Designing a nanobody against an HPt domain-containing protein

The target, an HPt domain-containing protein from Bacteroidota: MKYLPKIIDLDYLKKLSGGNTQLVVDMIKLFITEINIEIKLIEKGIVDNDFTLIKASIHNIRGVIHYVGLDKIVKKDLLEIEKLTINHLDTLEIELLFSKTNKQFKRAIDELNDWISLLNVQKTCE

The starting nanobody binder, numbered sequentially along its chain: QVQLQQSGGGLVQAGGSLRLSCAASGRTYSVRPMGWFRQAPGKEREFVGGINRGGTFITYADSVRGRFTISRDDAKATVYLQMNSLKPEDTAVYYCATSRILFPPDFLGGDDIWGQGTQVTVSS

The two are predicted to dock like this:
Amino acid sequence: MKYLPKIIDLDYLKKLSGGNTQLVVDMIKLFITEINIEIKLIEKGIVDNDFTLIKASIHNIRGVIHYVGLDKIVKKDLLEIEKLTINHLDTLEIELLFSKTNKQFKRAIDELNDWISLLNVQKTCE
Amino acid sequence: QVQLQQSGGGLVQAGGSLRLSCAASGRTYSVRPMGWFRQAPGKEREFVGGINRGGTFITYADSVRGRFTISRDDAKATVYLQMNSLKPEDTAVYYCATSRILFPPDFLGGDDIWGQGTQVTVSS
Repeated sequence: MKYLPKIIDLDYLKKLSGGNTQLVVDMIKLFITEINIEIKLIEKGIVDNDFTLIKASIHNIRGVIHYVGLDKIVKKDLLEIEKLTINHLDTLEIELLFSKTNKQFKRAIDELNDWISLLNVQKTCE
Repeated sequence: QVQLQQSGGGLVQAGGSLRLSCAASGRTYSVRPMGWFRQAPGKEREFVGGINRGGTFITYADSVRGRFTISRDDAKATVYLQMNSLKPEDTAVYYCATSRILFPPDFLGGDDIWGQGTQVTVSS
């Protein structure tokens, strides 16, 4: 098993939950669900050349990535994608930059799933 | 302007039930996620439970799990909190709140909209 740098930071969610482990788990699951919806909408927007859809979905993602500390990793690229939608360029540059960002989302989701497993084991032993 | 109008609440005996309503008014294009919060005198506001924008994900604080139920009626743009087996410890002002795509327990930095609050008093 390779060691990879951690990109998720749950300190904010843990503070918001007041130490309620089940609430942290629920919020992680909700984040994964909502992010996957927005990723699919961005992918559809790229295929359809729908710059309004891409911009709206990027805006939604930017509003929630700080809950898990992902803003430190992807915020700059998300802002750049938003700028590209304003200029009405073709979707090639957007697709390339989103492919980079999407790799980080997939890493984040993997880390978040590992956290769900860890937190569920911790809850069972407590 | 979007506003949350709360209704329900009041005085009830321990072991009793109440149903709170939170209706969105004004201009909306989609159903928003909703959170329920409560604040007892001298205590910090605490999360009670929430439901996502699609109604497919519902969560509760441990203190109310199994006793409280959240549901929604999208045609009426209304979210309900059914409170059963009420205890004196449930006495508080209850607030509904909404945000853009999540129901965070603390709406720092979001587009938060809060209802006016509803008093619930549970006598022993």

All structures and mutation effects described here are computed predictions, not measurements.

1. Following F57K+P105Y, how does the binder compare with the starting design? Result: It is predicted to bind worse. CDR2 gains a charge and CDR3 trades a proline for a large aromatic ring. Neither design settles into a reliable position on the target, so contacts cannot explain the difference. The starting design remains the parent.

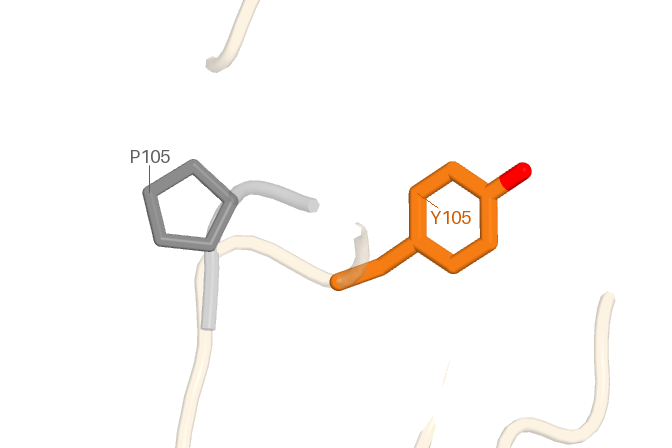
P105Y, with the old binder laid onto the new pose, the old side chain gray and the new one orange; target residues, blue in these close-ups, are too distant to appear. Here and below, any dashes link polar atoms that lie close in one sampled model; the text goes by what most predictions agree on, which may be fewer bonds.

2. Is the R53Y+R100G variant going to bind the target worse? Result: Yes, worse by prediction. It removes positive charges from CDR2 and CDR3, but its placement is as uncertain as the parent's, leaving the cause unknown.

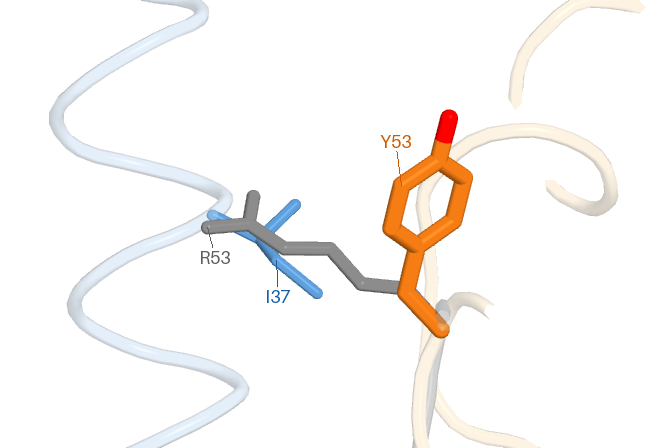
R53Y near target Ile37, with the old binder laid onto the new pose.

3. Would you keep the P33A+P104V variant or drop it? Result: Keep it; predicted binding improves, and it becomes the parent. The binder now has a defined pose, with Val104 in CDR3 resting against target Leu23 and Met27, a natural hydrophobic match. Ala33 in CDR1 makes no consistent contact, but losing either proline could reshape a loop, so the credit belongs to the pair.

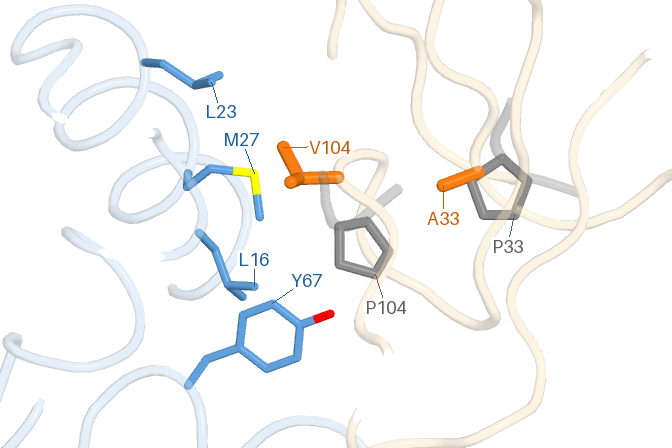
P104V+P33A, with target Leu16, Leu23, Met27 and Tyr67.

4. Does I101L+V104T compromise binding? Result: Yes, predicted binding is compromised. In the parent's CDR3, Ile101 lies against target Glu34, Asn60 and Val64, and Val104 against Leu23 and Met27. The variant has no dependable pose. Leucine branches differently, and threonine brings a hydroxyl to a nonpolar patch; either could be responsible.

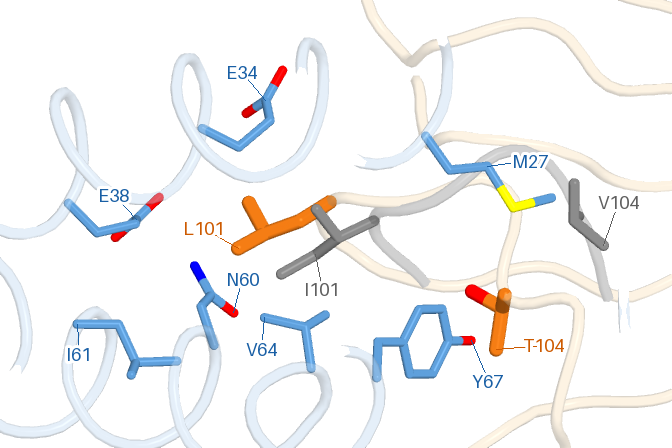
I101L+V104T, with target residues including Met27, Glu34, Asn60 and Val64.

5. Following N52H+R100L, how does the binder compare with the parent? Result: It is expected to bind far worse. The parent's Asn52 in CDR2 touches target Leu30 and hydrogen-bonds to Glu34, while its Arg100 hydrogen-bonds to target His59. The variant cannot be placed reliably. Histidine may fit poorly where a small amide sat, and leucine's side chain cannot hydrogen-bond, but their effects are not separated.

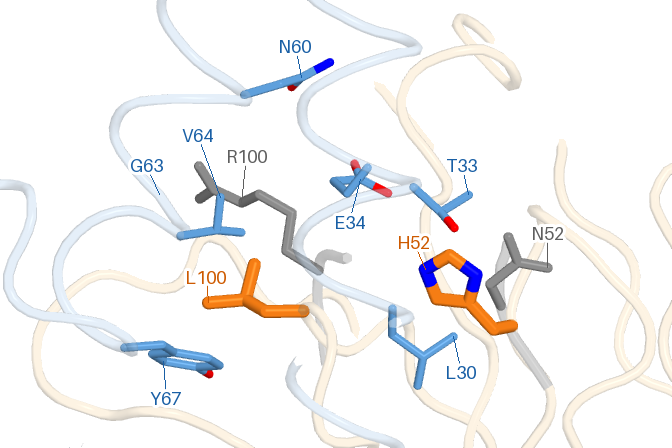
N52H+R100L, with target residues including Leu30, Glu34 and Asn60.

6. Is the T59A variant going to bind worse? Result: Yes, it is modelled as the weaker binder. Thr59 in CDR2 both touches and hydrogen-bonds to target Asp26. Alanine keeps the contact but has no hydroxyl for the bond, which plausibly matters in this parent.

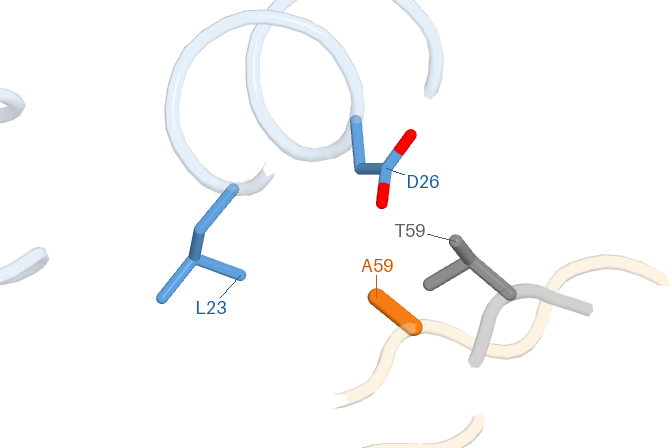
T59A, with target Leu23 and Asp26.

7. Would you keep the F57V variant or drop it? Result: Drop it; predicted binding suffers. The ring of Phe57 in CDR2 covers target Asp26, Lys29 and Leu30 along one helix. With valine the pose becomes uncertain, probably because the short side chain cannot span that surface.

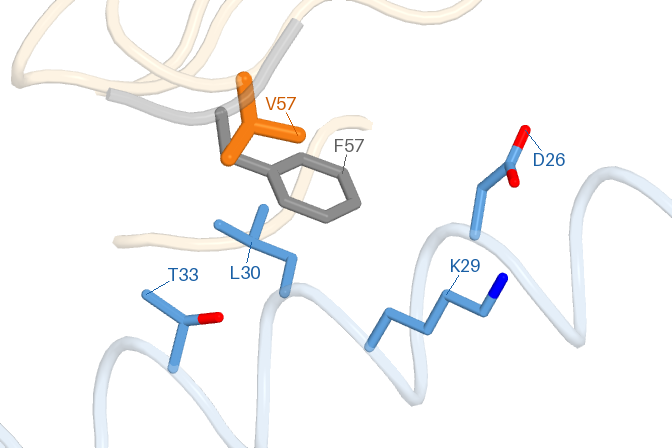
F57V, with target Asp26, Lys29, Leu30 and Thr33.

8. Does F103E compromise binding? Result: Yes, severely, according to the prediction. Phe103 in CDR3 sits against target Met27 and Leu30, and glutamate leaves the binder without a clear pose. Burying a carboxylate against these nonpolar side chains would likely be costly.

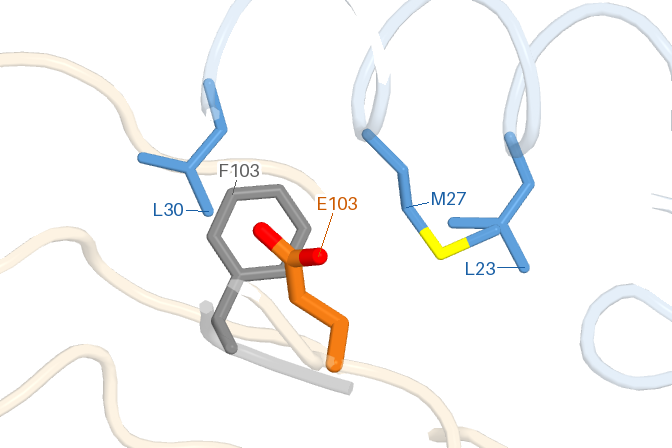
F103E, with target Leu23, Met27 and Leu30.

9. Following I101H+F103H, how does the binder compare with the parent? Result: Its predicted binding is much worse. Polar rings replace Ile101, beside target Glu34, Asn60 and Val64, and Phe103, beside Met27 and Leu30. No reliable pose remains. This stretch of CDR3 seems to need hydrophobic side chains, though neither mutation can be blamed individually.

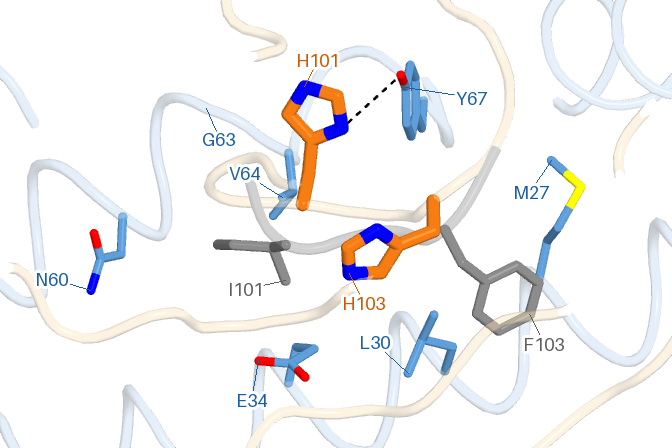
I101H+F103H, with target residues including Met27, Leu30, Glu34 and Val64.

10. Is the F107Y variant going to bind worse? Result: No, it is predicted to bind better and becomes the parent. Tyr107 in CDR3 keeps phenylalanine's contact with target Leu16 and adds a backbone hydrogen bond with target Tyr12. Binder Asp106 now meets target His66, while binder Asn52 loses its bond to Glu34. The gain may come from a small resettling of the loop rather than directly from the hydroxyl.

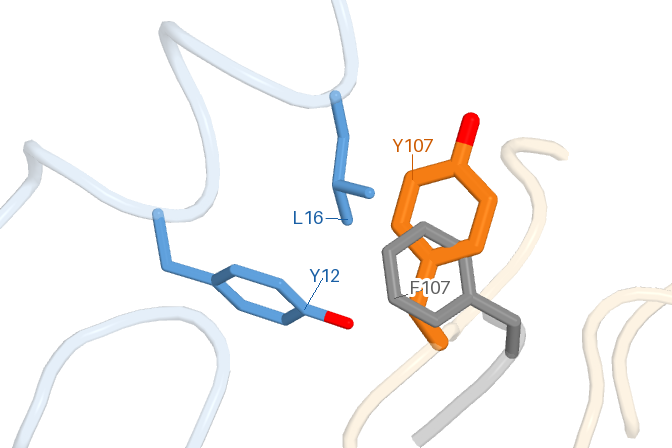
F107Y, with target Tyr12 and Leu16.

11. Would you keep the F103K variant or drop it? Result: Drop it; computed binding suffers badly. In this parent, Phe103 contacts target Leu23, Met27 and Leu30, whereas the lysine variant has no trustworthy pose. Both charges have now fared poorly here, suggesting that the patch needs a nonpolar partner.

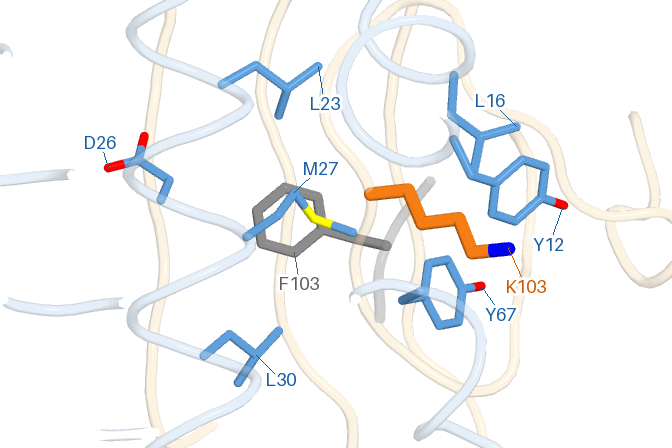
F103K, with the variant laid onto the earlier design's pose and target residues including Leu23, Met27 and Leu30.

12. Does S99D compromise binding? Result: Yes, the predicted loss is large. Ser99 in CDR3 only grazes target Tyr67, yet aspartate leaves the binder's placement unresolved. So light a contact does not explain the loss; a larger, charged side chain may disturb the loop.

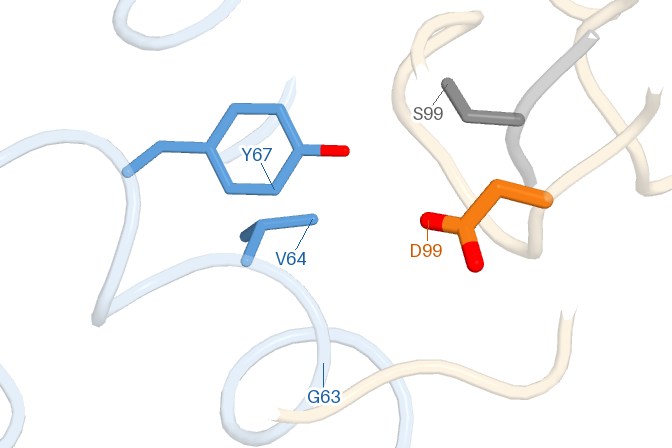
S99D, with target Gly63, Val64 and Tyr67.

13. Following F103Y+P105V, how does the binder compare with the parent? Result: It is predicted to bind far worse, and its pose is no longer clear. The parent's Phe103 lies on target Leu23, Met27 and Leu30, while its Pro105 just brushes Leu16 and Tyr67. A hydroxyl on the hydrophobic patch, the loss of proline's rigidity, or both could be at fault.

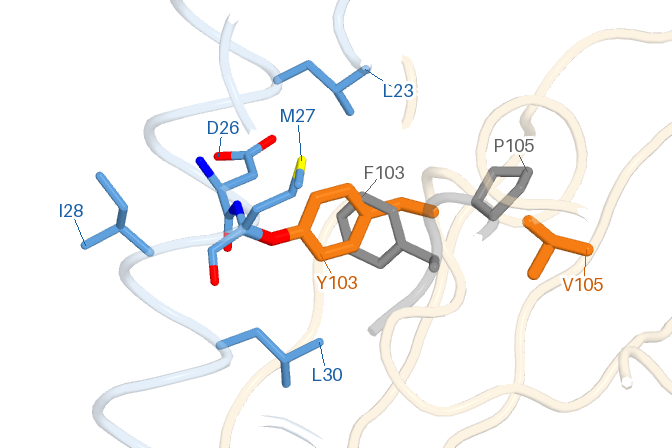
F103Y+P105V, with target residues including Leu23, Met27 and Leu30.

14. Is the P105L variant going to bind worse? Result: Yes, far worse by prediction. Pro105 has only glancing contact with target Leu16 and Tyr67, but leucine alone is enough to unsettle the pose. The proline probably holds CDR3 in shape for its neighbors, consistent with the poorer outcomes of both pairs that replaced it.

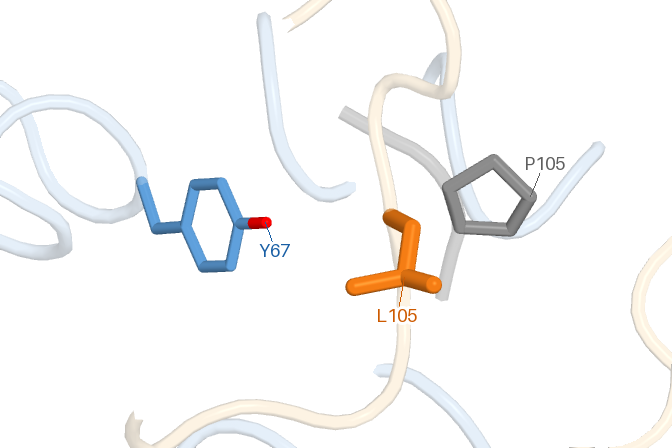
P105L, with target Tyr67.

15. Would you keep the T59A+R100G variant or drop it? Result: Keep it; predicted binding improves greatly, making it the parent. Ala59 still touches target Asp26 but loses the hydrogen bond, and Gly100 gives up arginine's bond to target His59 with no consistent contact in its place. Elsewhere, binder Asn52 regains its bond to Glu34, Leu102 reaches target Phe31, and Asp106 meets target Tyr12, while Asn52 leaves Leu30 and Phe103 leaves Leu23. Glycine may let CDR3 seat itself better. However, T59A alone and R100G with R53Y both fared worse in earlier parents, so the gain can be assigned only to this pair in this background.

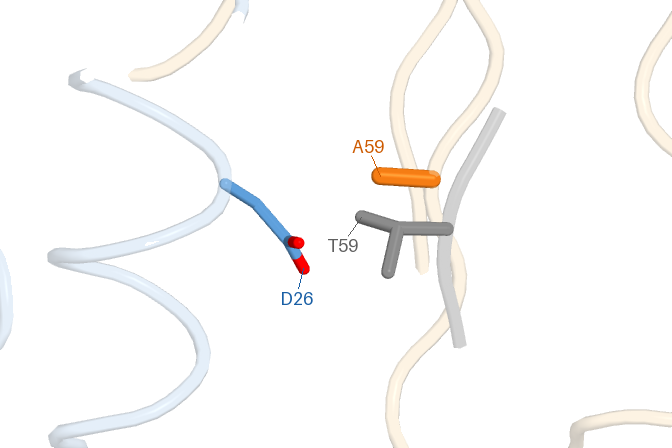
T59A, with target Asp26.

16. Does N52K+I101V compromise binding? Result: Yes, predicted binding falls sharply. The parent's Asn52 hydrogen-bonds to target Glu34, and its Ile101 contacts Glu34, Asn60 and Val64. The variant has no well-defined pose. Lysine may be too long despite complementing the glutamate's charge, and valine may leave a gap; the trial cannot distinguish these.

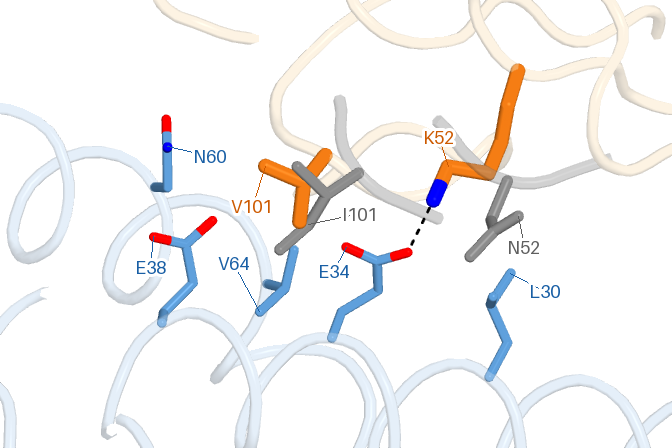
I101V+N52K, with target Leu30, Glu34, Glu38, Asn60 and Val64.

The best design comes from trial 15 and carries P33A+T59A+R100G+P104V+F107Y. It is predicted to bind far better than the starting design, with a confidently modelled interface.

Its sequence: QVQLQQSGGGLVQAGGSLRLSCAASGRTYSVRAMGWFRQAPGKEREFVGGINRGGTFIAYADSVRGRFTISRDDAKATVYLQMNSLKPEDTAVYYCATSGILFVPDYLGGDDIWGQGTQVTVSS

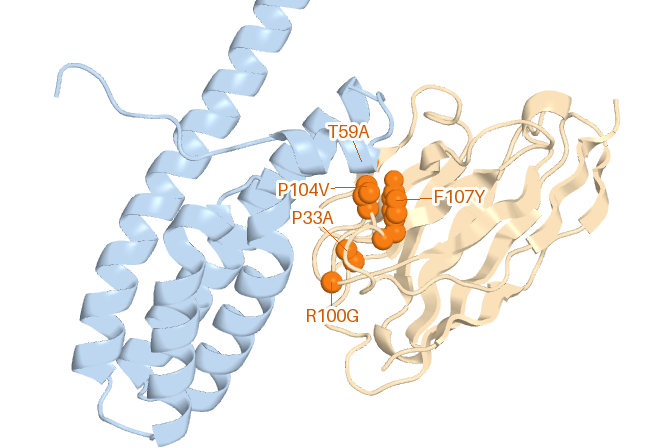
The final complex, with the target pale blue, the binder pale orange and side chains that differ from the start as orange spheres.

The predictions favor a hydrophobic CDR3 laid across the target's helices. Binder Ile101 meets Glu34, Asn60 and Val64; Leu102 reaches Met27, Leu30, Phe31, Val64 and Tyr67; Phe103 covers Met27 and Leu30; and Val104 touches Leu16, Leu23 and Met27. Binder Tyr107 and Leu108 add to the cover over Leu16, while framework Phe47 meets Leu23. In CDR2, the large ring of Phe57 is favored over target Lys29 and Leu30.

Polar side chains complete the modelled interface. Binder Asn52 hydrogen-bonds to Glu34, Arg53 forms salt bridges with Glu34 and Glu38, Ser99 bonds to Tyr67, and Asp106 bonds to Tyr12 and His66. Some of these contacts, including those of Leu102, Asp106 and Leu108, were never probed by mutation.

The predictions also favor keeping Pro105 and taking Ala59 and Gly100 together. They disfavor either charge at binder position 103, aspartate at 99, valine at 57 and leucine at 105. Every variant that replaced Asn52 or Ile101 also fared worse, though always with a second mutation, so the cautious choice is to keep both.